# Reshaping a minibinder against acireductone dioxygenase

The target is bacterial acireductone dioxygenase: MTHLYLPHTDQEITDFPQIKSFLSGQGVDLDRWEASFPLSETDSQERVLAAYAHKVNPYMKAHGFLTADVINVHPGTPNLDALRAKFLKEHTHSENEVRFFVDGSGVFWFHFEDGQVARLVCTQGDFLSVPKGAKHWFDLAPGYFVKAIRIFTNPEGWVAAYTGSKIEESYEGP

We start from a 65-residue minibinder: MTPVQRRVRELLRKKKFKELIEFARENLDELEASDDPDAQLVYELAKTNDNPDFIPYFLRKYFFF

The two are predicted to dock like this:
Amino acid sequence: MTHLYLPHTDQEITDFPQIKSFLSGQGVDLDRWEASFPLSETDSQERVLAAYAHKVNPYMKAHGFLTADVINVHPGTPNLDALRAKFLKEHTHSENEVRFFVDGSGVFWFHFEDGQVARLVCTQGDFLSVPKGAKHWFDLAPGYFVKAIRIFTNPEGWVAAYTGSKIEESYEGP
Amino acid sequence: MTPVQRRVRELLRKKKFKELIEFARENLDELEASDDPDAQLVYELAKTNDNPDFIPYFLRKYFFF
Repeated sequence: MTHLYLPHTDQEITDFPQIKSFLSGQGVDLDRWEASFPLSETDSQERVLAAYAHKVNPYMKAHGFLTADVINVHPGTPNLDALRAKFLKEHTHSENEVRFFVDGSGVFWFHFEDGQVARLVCTQGDFLSVPKGAKHWFDLAPGYFVKAIRIFTNPEGWVAAYTGSKIEESYEGP
Repeated sequence: MTPVQRRVRELLRKKKFKELIEFARENLDELEASDDPDAQLVYELAKTNDNPDFIPYFLRKYFFF
């Protein structure tokens, strides 16, 4: 279940409208999309994209996004520990980061401009847009399974810009 | 940022993955010692894989979330 934790105030928020409202106030957009189309772990990227094209394609057209692909991380993924270690480092991107979670779960951490940190558990059906320049990191734990459609405006700007702060080490889960 | 770290990031940004693998294999000791997360992932992939198609496939699919 999608939920938000605010370490600085020790608040857990499970009401989706409240989660959405809080994130919106910090410039992060969260919505719910239908994600019940039956997919298997081995479905090709093309099959996953086709299953959700009726949502993804109009969104891309309306917002000027150019491409979409699929990331699928699971316990059998090669070099999983190295991937987790990389995703856990605080970074920014030079373009908006748009993710539609179609299966599994993953944890977005935000380090907002006002200094607050937030932990967002993203689940199937969550549609997340993180604004360019927002400090964040991603944790594959504890589920180590996430399947998401990624939507891009510029494929050349995908490399992370690491902050070097090491703030994530204060919040790392199990 | 070291020249090796900068080159790794440039090759990743330009998606020149085969060239990246060759560069990584010539610089394994410096990549292993690096504190850069991109360099560490590239090191692990180059160290453990000798299939010329696996690392480009992996990077295209998994490099960032």

All structures here are computed, so read every binding effect as a prediction, not a measurement.

The binder's third and fourth helices lie against the target stretch from Pro78 to Lys89, where binder Asp38 forms a salt bridge with target Lys86. Its first helix reaches target Val159 and Tyr162. At the binder's tail, Phe65 sits among target Ile71, Phe87, Arg99, Phe101, Phe108, Phe138 and Val146.

Each step makes substitutions in the parent, the best design so far. Substituted residues always belong to the binder, and their contact partners to the target.

## Step 1: R9Y/E44K/Y62I

Arg9 touches Tyr162 and Glu44 touches Ala82, while Tyr62 nestles against Ile71, Val73, Thr77 and Leu83 and hydrogen-bonds to the Asn72 backbone. These substitutions are predicted to strongly disfavor binding. No reliable pose emerges, possibly because isoleucine cannot span the patch the ring covered.

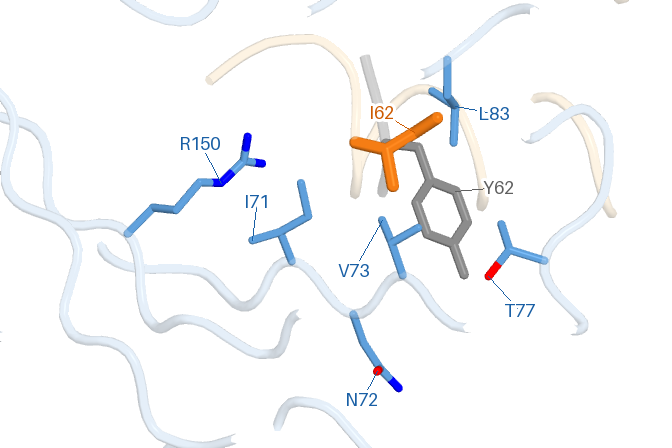
Y62I near target Ile71, Val73 and Leu83, with the old side chain gray, the new one orange and target residues blue. Here and below, any dashes link polar atoms that lie close in one sampled model; the text follows the consensus of the predictions, so the two can differ.

## Step 2: A46L/F58Y

Ala46 has no steady partner; Phe58 touches Pro78, Asn79 and Leu83. The pair greatly strengthens predicted binding and is carried forward. Tyr58 stays against Pro78 and gains a hydrogen bond to its backbone, a plausible explanation, although Leu46 may help from within the binder.

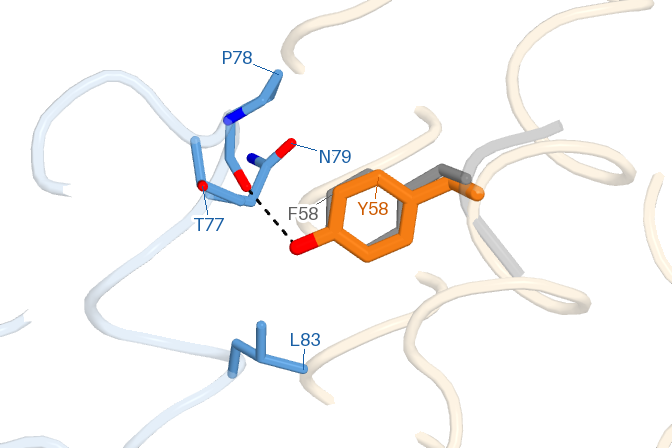
F58Y beside target Pro78, Asn79 and Leu83.

## Step 3: K15R/L31M/T48S/Y58F

Lys15 touches Trp158, Leu31 has no steady partner, and Thr48 and Tyr58 hydrogen-bond to Asn79 and Pro78, respectively. With these substitutions in place, the binder is predicted to underperform the parent. Ser48 keeps its bond, but Phe58 cannot, and Arg15 leaves Trp158 to graze Pro155. Either loss could matter.

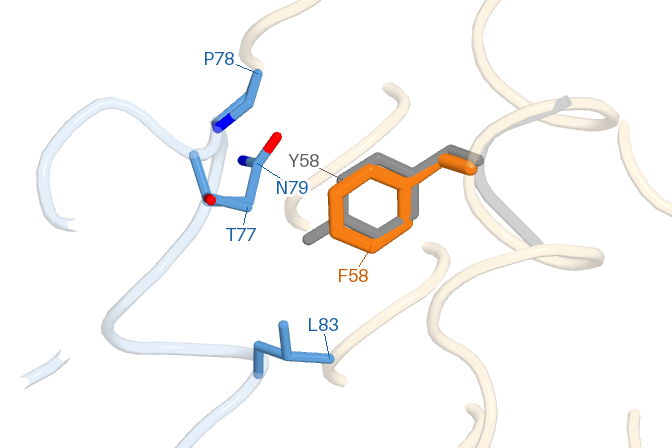
Y58F beside target Pro78, Asn79 and Leu83.

## Step 4: K61Y/F65M

Lys61 hydrogen-bonds to Gln45 and, through its backbone, Arg150; Phe65 occupies the phenylalanine-lined pocket. Versus the parent, this variant is expected to bind far worse. Its placement is uncertain, perhaps because flexible methionine replaces a broad, rigid ring.

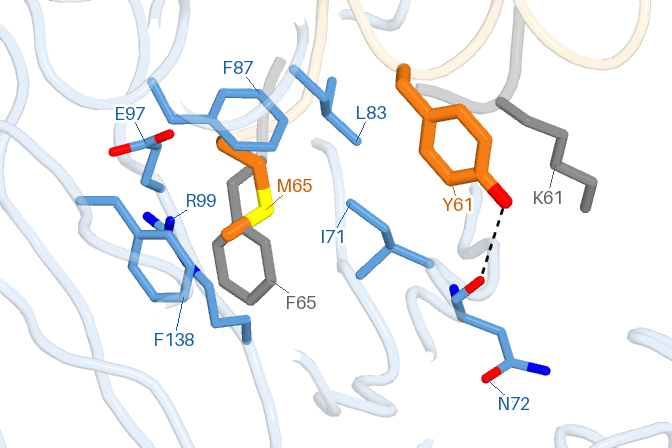
K61Y/F65M with target Ile71, Phe87, Arg99 and Phe138.

## Step 5: L41Q/L45A/R60Y

Leu41 rests against Ala82, Leu83 and Lys86, Leu45 meets Asn79, and Arg60 grazes Arg150. In the model, these substitutions heavily disfavor binding. No dependable complex forms, plausibly because the third helix loses nonpolar surface.

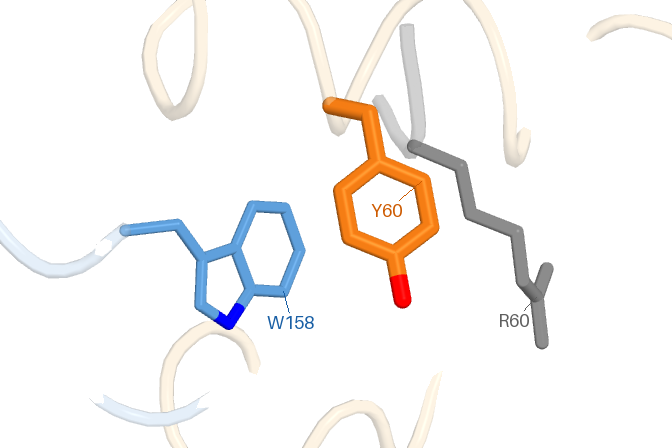
R60Y near target Trp158, overlaid on the parent's pose.

## Step 6: D38A/L41Y/E44I/F64V

Asp38 bonds with Lys86 and Tyr162, Leu41 and Glu44 flank Ala82, and Phe64 touches His93, Phe152 and Trp158. The set sharply weakens predicted binding, leaving the pose unresolved. Removing both a salt bridge and an aromatic ring probably contributes.

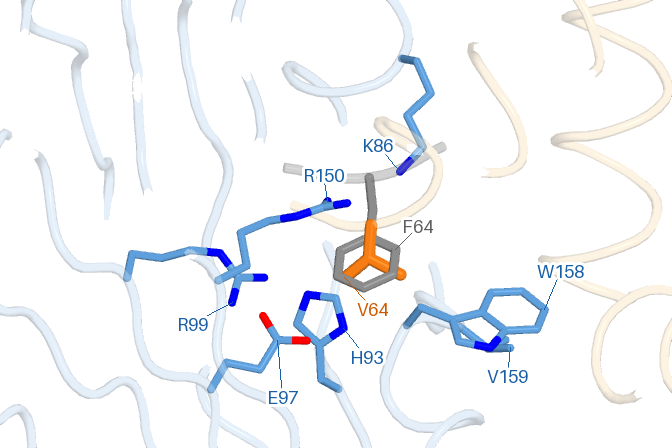
F64V near target His93, Arg150 and Trp158.

## Step 7: K15L/F65R

Lys15 lies against Trp158, and Phe65 sits in its pocket. With K15L/F65R in place, the binder is predicted to fall far below the parent. It cannot be placed reliably; burying charged arginine among mostly nonpolar residues is likely costly.

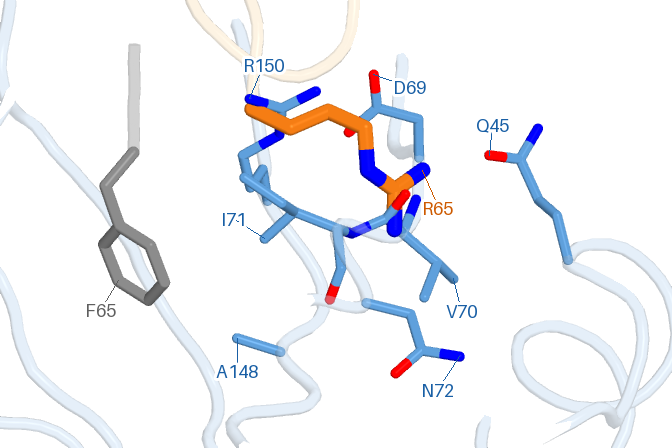
F65R overlaid on the parent's pose, near target Asp69, Ile71 and Arg150.

## Step 8: L41F/F54Y/F63M

Leu41 touches Ala82, Leu83 and Lys86; Phe54 touches Pro78; Phe63 touches Lys86 and Trp158. Versus the parent, the variant binds worse in the model. All three replacements keep their partners, but binder Pro37 loses contact with Lys86. The bulkier Phe41 may nudge their shared helix.

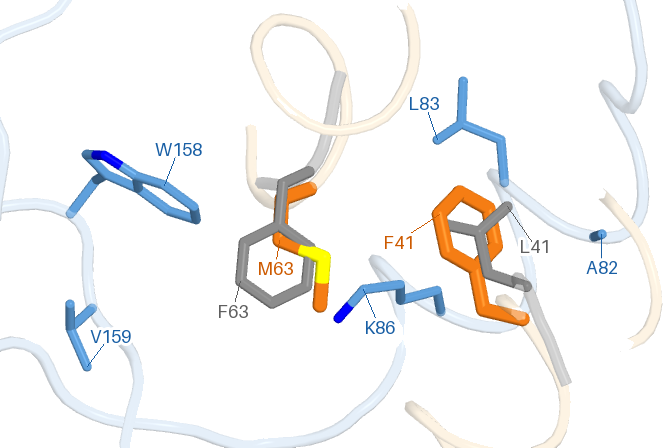
L41F/F63M with target Ala82, Lys86 and Trp158.

## Step 9: E44Q/Y58A/Y62D/F64K

Glu44 meets Asn79 and Ala82, Tyr58 meets Pro78, Tyr62 covers the Val73 patch, and Phe64 adjoins Trp158. These interface substitutions strongly disfavor computed binding. No convincing pose remains, probably because three rings give way to small or charged groups.

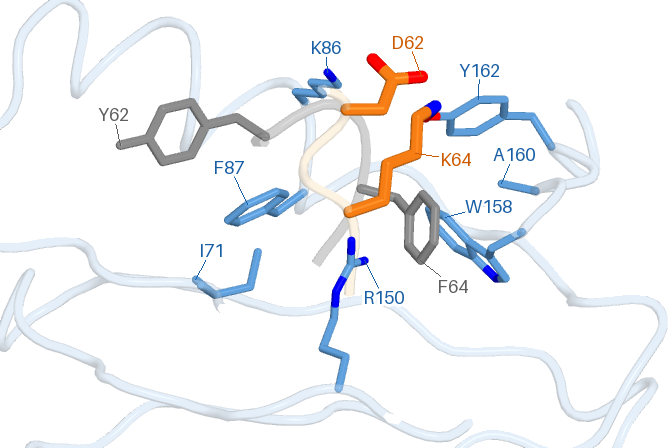
Y62D/F64K with target Ile71, Phe87 and Trp158.

## Step 10: L41V/T48Y/K61S

Leu41 leans on the target helix around Leu83, Thr48 bonds with Asn79, and Lys61 with Gln45 and Arg150. The combination greatly weakens predicted binding. Without a trustworthy pose, we can only suspect that valine is too short or tyrosine too large.

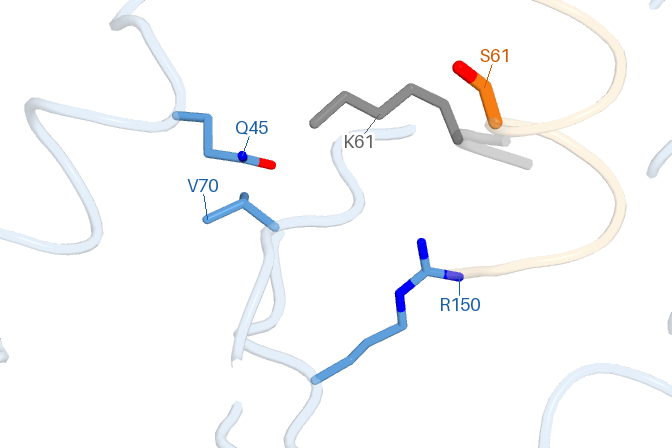
K61S overlaid on the parent's pose, near target Gln45, Val70 and Arg150.

## Step 11: P37L/Y58W/Y62L/F63V

Pro37 touches Lys86, Lys89 and Tyr162, while Tyr58, Tyr62 and Phe63 meet Pro78, the Val73 patch and Lys86, respectively. With these substitutions, the binder is expected to trail the parent by far. Its position is undetermined; reshaping so many contacts at once may spoil the fit.

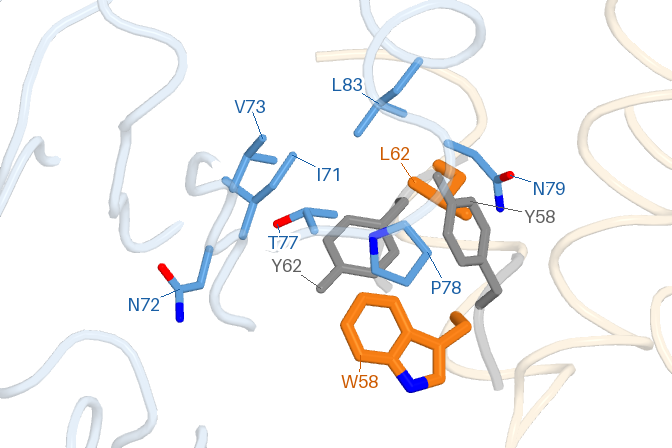
Y58W/Y62L with target Val73, Pro78 and Leu83.

## Step 12: E44L/L45M/Y58F/K61Q

Glu44 and Leu45 meet Asn79, Tyr58 bonds with Pro78, and Lys61 with Gln45 and Arg150. Versus the parent, predicted binding is far worse. Leu44 and Met45 only brush the target, Phe58 shifts to Leu83, and Gln61 keeps just the backbone bond to Arg150. A looser hold around Pro78 and Asn79 seems responsible.

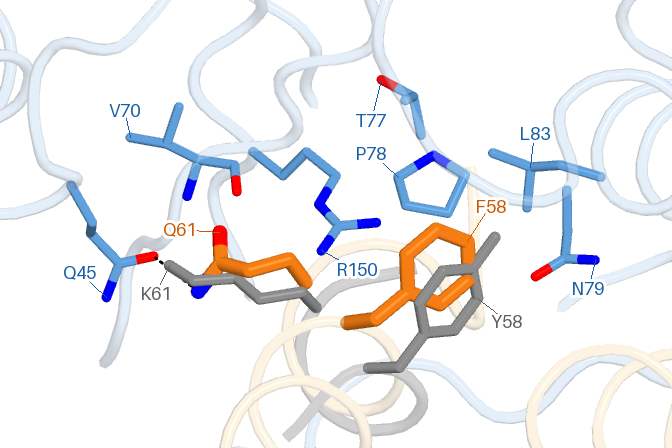
Y58F/K61Q with target Gln45, Pro78, Leu83 and Arg150.

## Step 13: D36Y/T48D/F63M

Asp36 has no steady partner, Thr48 bonds with Asn79, and Phe63 touches Lys86 and Trp158. These substitutions favor predicted binding and give the new parent. Tyr36 now rests on Tyr162, which binder Arg9 releases, while Asp48 and Met63 preserve the bonds to Asn79 and Lys86. The new aromatic contact may explain the gain, though it is not tested alone.

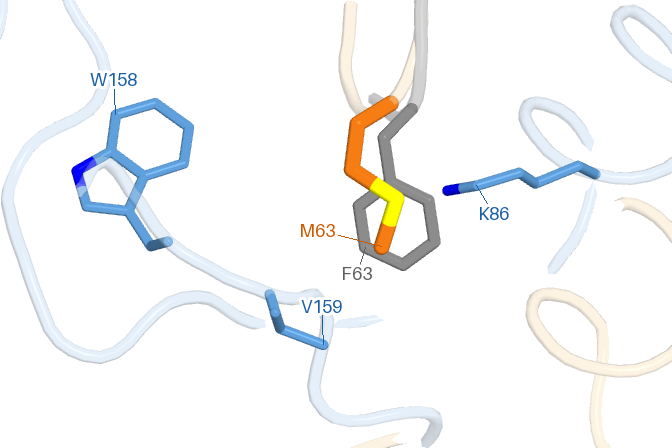
F63M beside target Lys86, Trp158 and Val159.

## Step 14: R13K/N49H

Arg13 touches Val159, and Asn49 hydrogen-bonds to Asn79. The pair leaves predicted binding about unchanged, so the parent stays. Lys13 and His49 reproduce those contacts, consistent with similar chemistry doing the same job.

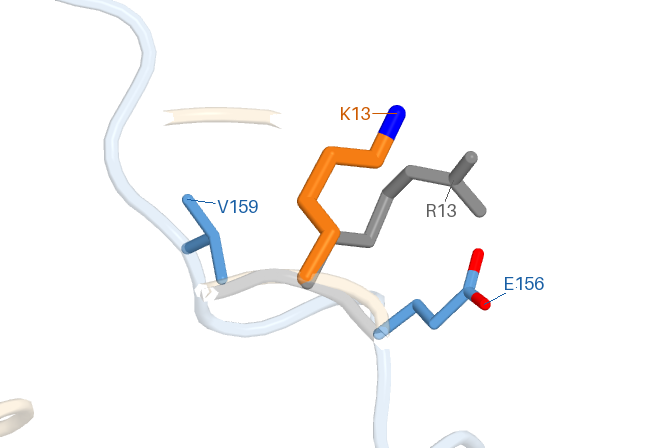
R13K beside target Glu156 and Val159.

## Step 15: R13K/L31M/N49H/K61Q

The previous pair returns with substitutions at Leu31, which lacks a steady partner, and Lys61, whose backbone bonds with Arg150. With all four in place, the binder is predicted to outperform the parent and replaces it. Lys13 now reaches Glu156 too, and His49 and Gln61 keep their bonds. Comparison with step 14 implicates L31M or K61Q in this setting, but their contacts do not show why.

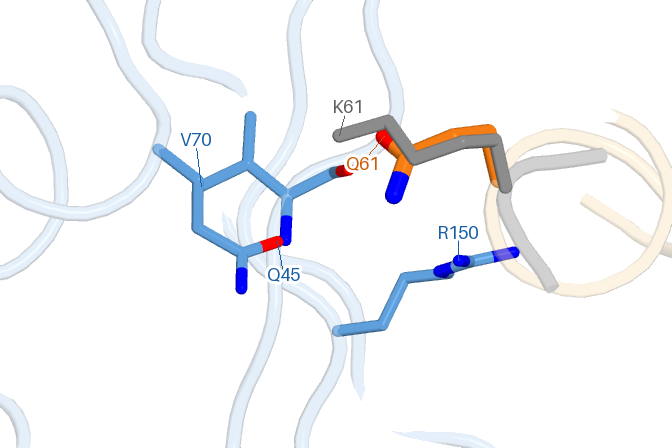
K61Q near target Gln45, Val70 and Arg150.

## Step 16: I21V/Y62F

Ile21 makes no lasting contact; Tyr62 covers Ile71, Val73, Thr77 and Leu83. Versus the parent, this variant is expected to bind about equally well and is not kept. Phe62 retains all those partners except Ile71, suggesting that the ring matters more than the hydroxyl.

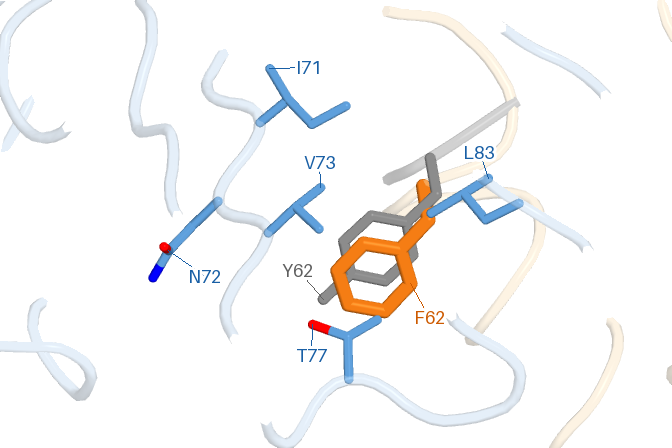
Y62F among target Ile71, Val73, Thr77 and Leu83.

## Step 17: P37M/E44L/D48L

Pro37 touches Lys86, Lys89 and Tyr162, Glu44 touches Ala82, and Asp48 bonds with Asn79. These substitutions strongly disfavor modelled binding, and no clear pose results. Leucine's side chain cannot hydrogen-bond, and losing proline may alter the start of the helix.

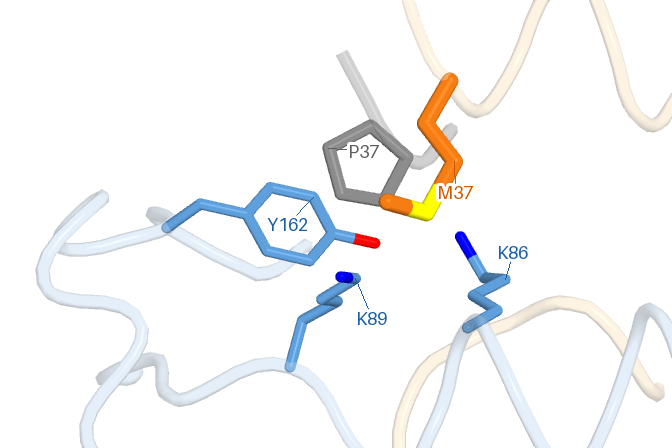
P37M near target Lys86, Lys89 and Tyr162.

## Step 18: L12I/F17Y/F65G

Leu12 grazes Trp158 and Val159, Phe17 touches Trp158, and Phe65 fills its pocket. The set greatly weakens predicted binding. Ile12 meets Val159, Tyr17 loses Trp158, and Gly65 offers only a backbone bond to His91. The emptied pocket is the likeliest cause, and binder Tyr58 and Met63 also lose their hydrogen bonds.

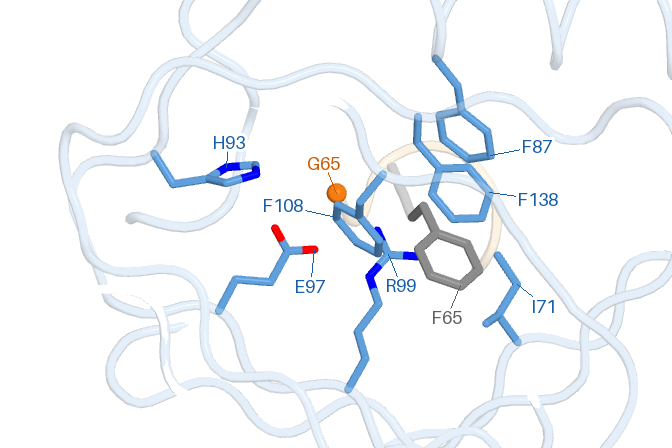
F65G among target Phe87, Arg99, Phe108 and Phe138.

## Step 19: R9L/I21V

Arg9 skims Val159, Ala160 and Ala161, while Ile21 has no steady partner. With R9L/I21V in place, the binder roughly matches the parent in predicted binding, and the parent stays. Leu9 settles on Val159, apparently adding little.

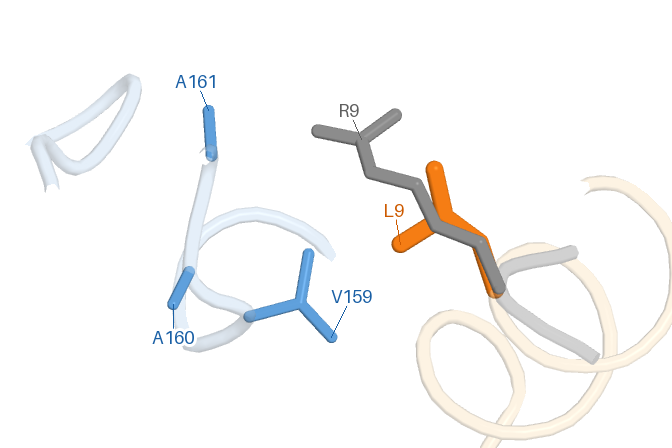
R9L beside target Val159, Ala160 and Ala161.

## The resulting design: R13K/L31M/D36Y/A46L/T48D/N49H/F58Y/K61Q/F63M

The best design combines steps 2, 13 and 15 and is predicted to bind far better than the start, with a confidently modelled interface.

Its sequence is: MTPVQRRVRELLKKKKFKELIEFARENLDEMEASDYPDAQLVYELLKDHDNPDFIPYYLRQYMFF

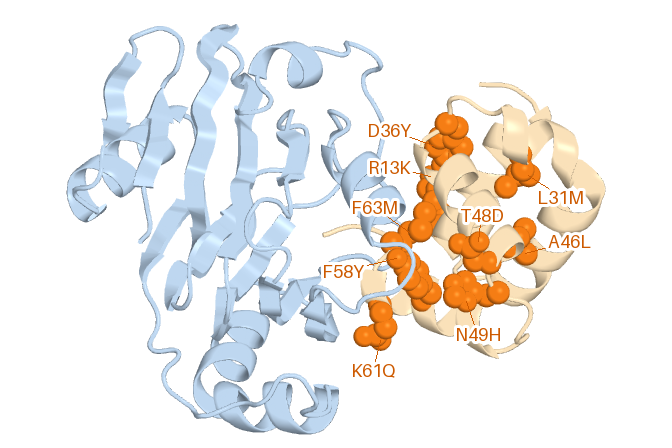
The final complex, with the target pale blue, the binder pale orange and side chains that differ from the start as orange spheres.

## What this target wants

The predictions favor an aromatic core on the binder: phenylalanine at 65 for the pocket, tyrosine or phenylalanine at 62 for the Val73 patch, and phenylalanine at 64 beside target Trp158. At 58 they favor tyrosine, which can hydrogen-bond to the target's Pro78 backbone.

Around that core, they favor keeping binder Pro37, Asp38 and Leu41 against target Lys86, with polar side chains at 48 and 49 facing target Asn79. Tyrosine at 36 may add useful contact, while 9, 13, 21 and 63 tolerate some change.

The models argue against shrinking or charging the core rings, resizing Leu41, or replacing binder Glu44 and Leu45. Because every step combines substitutions, these position-by-position preferences remain inferences.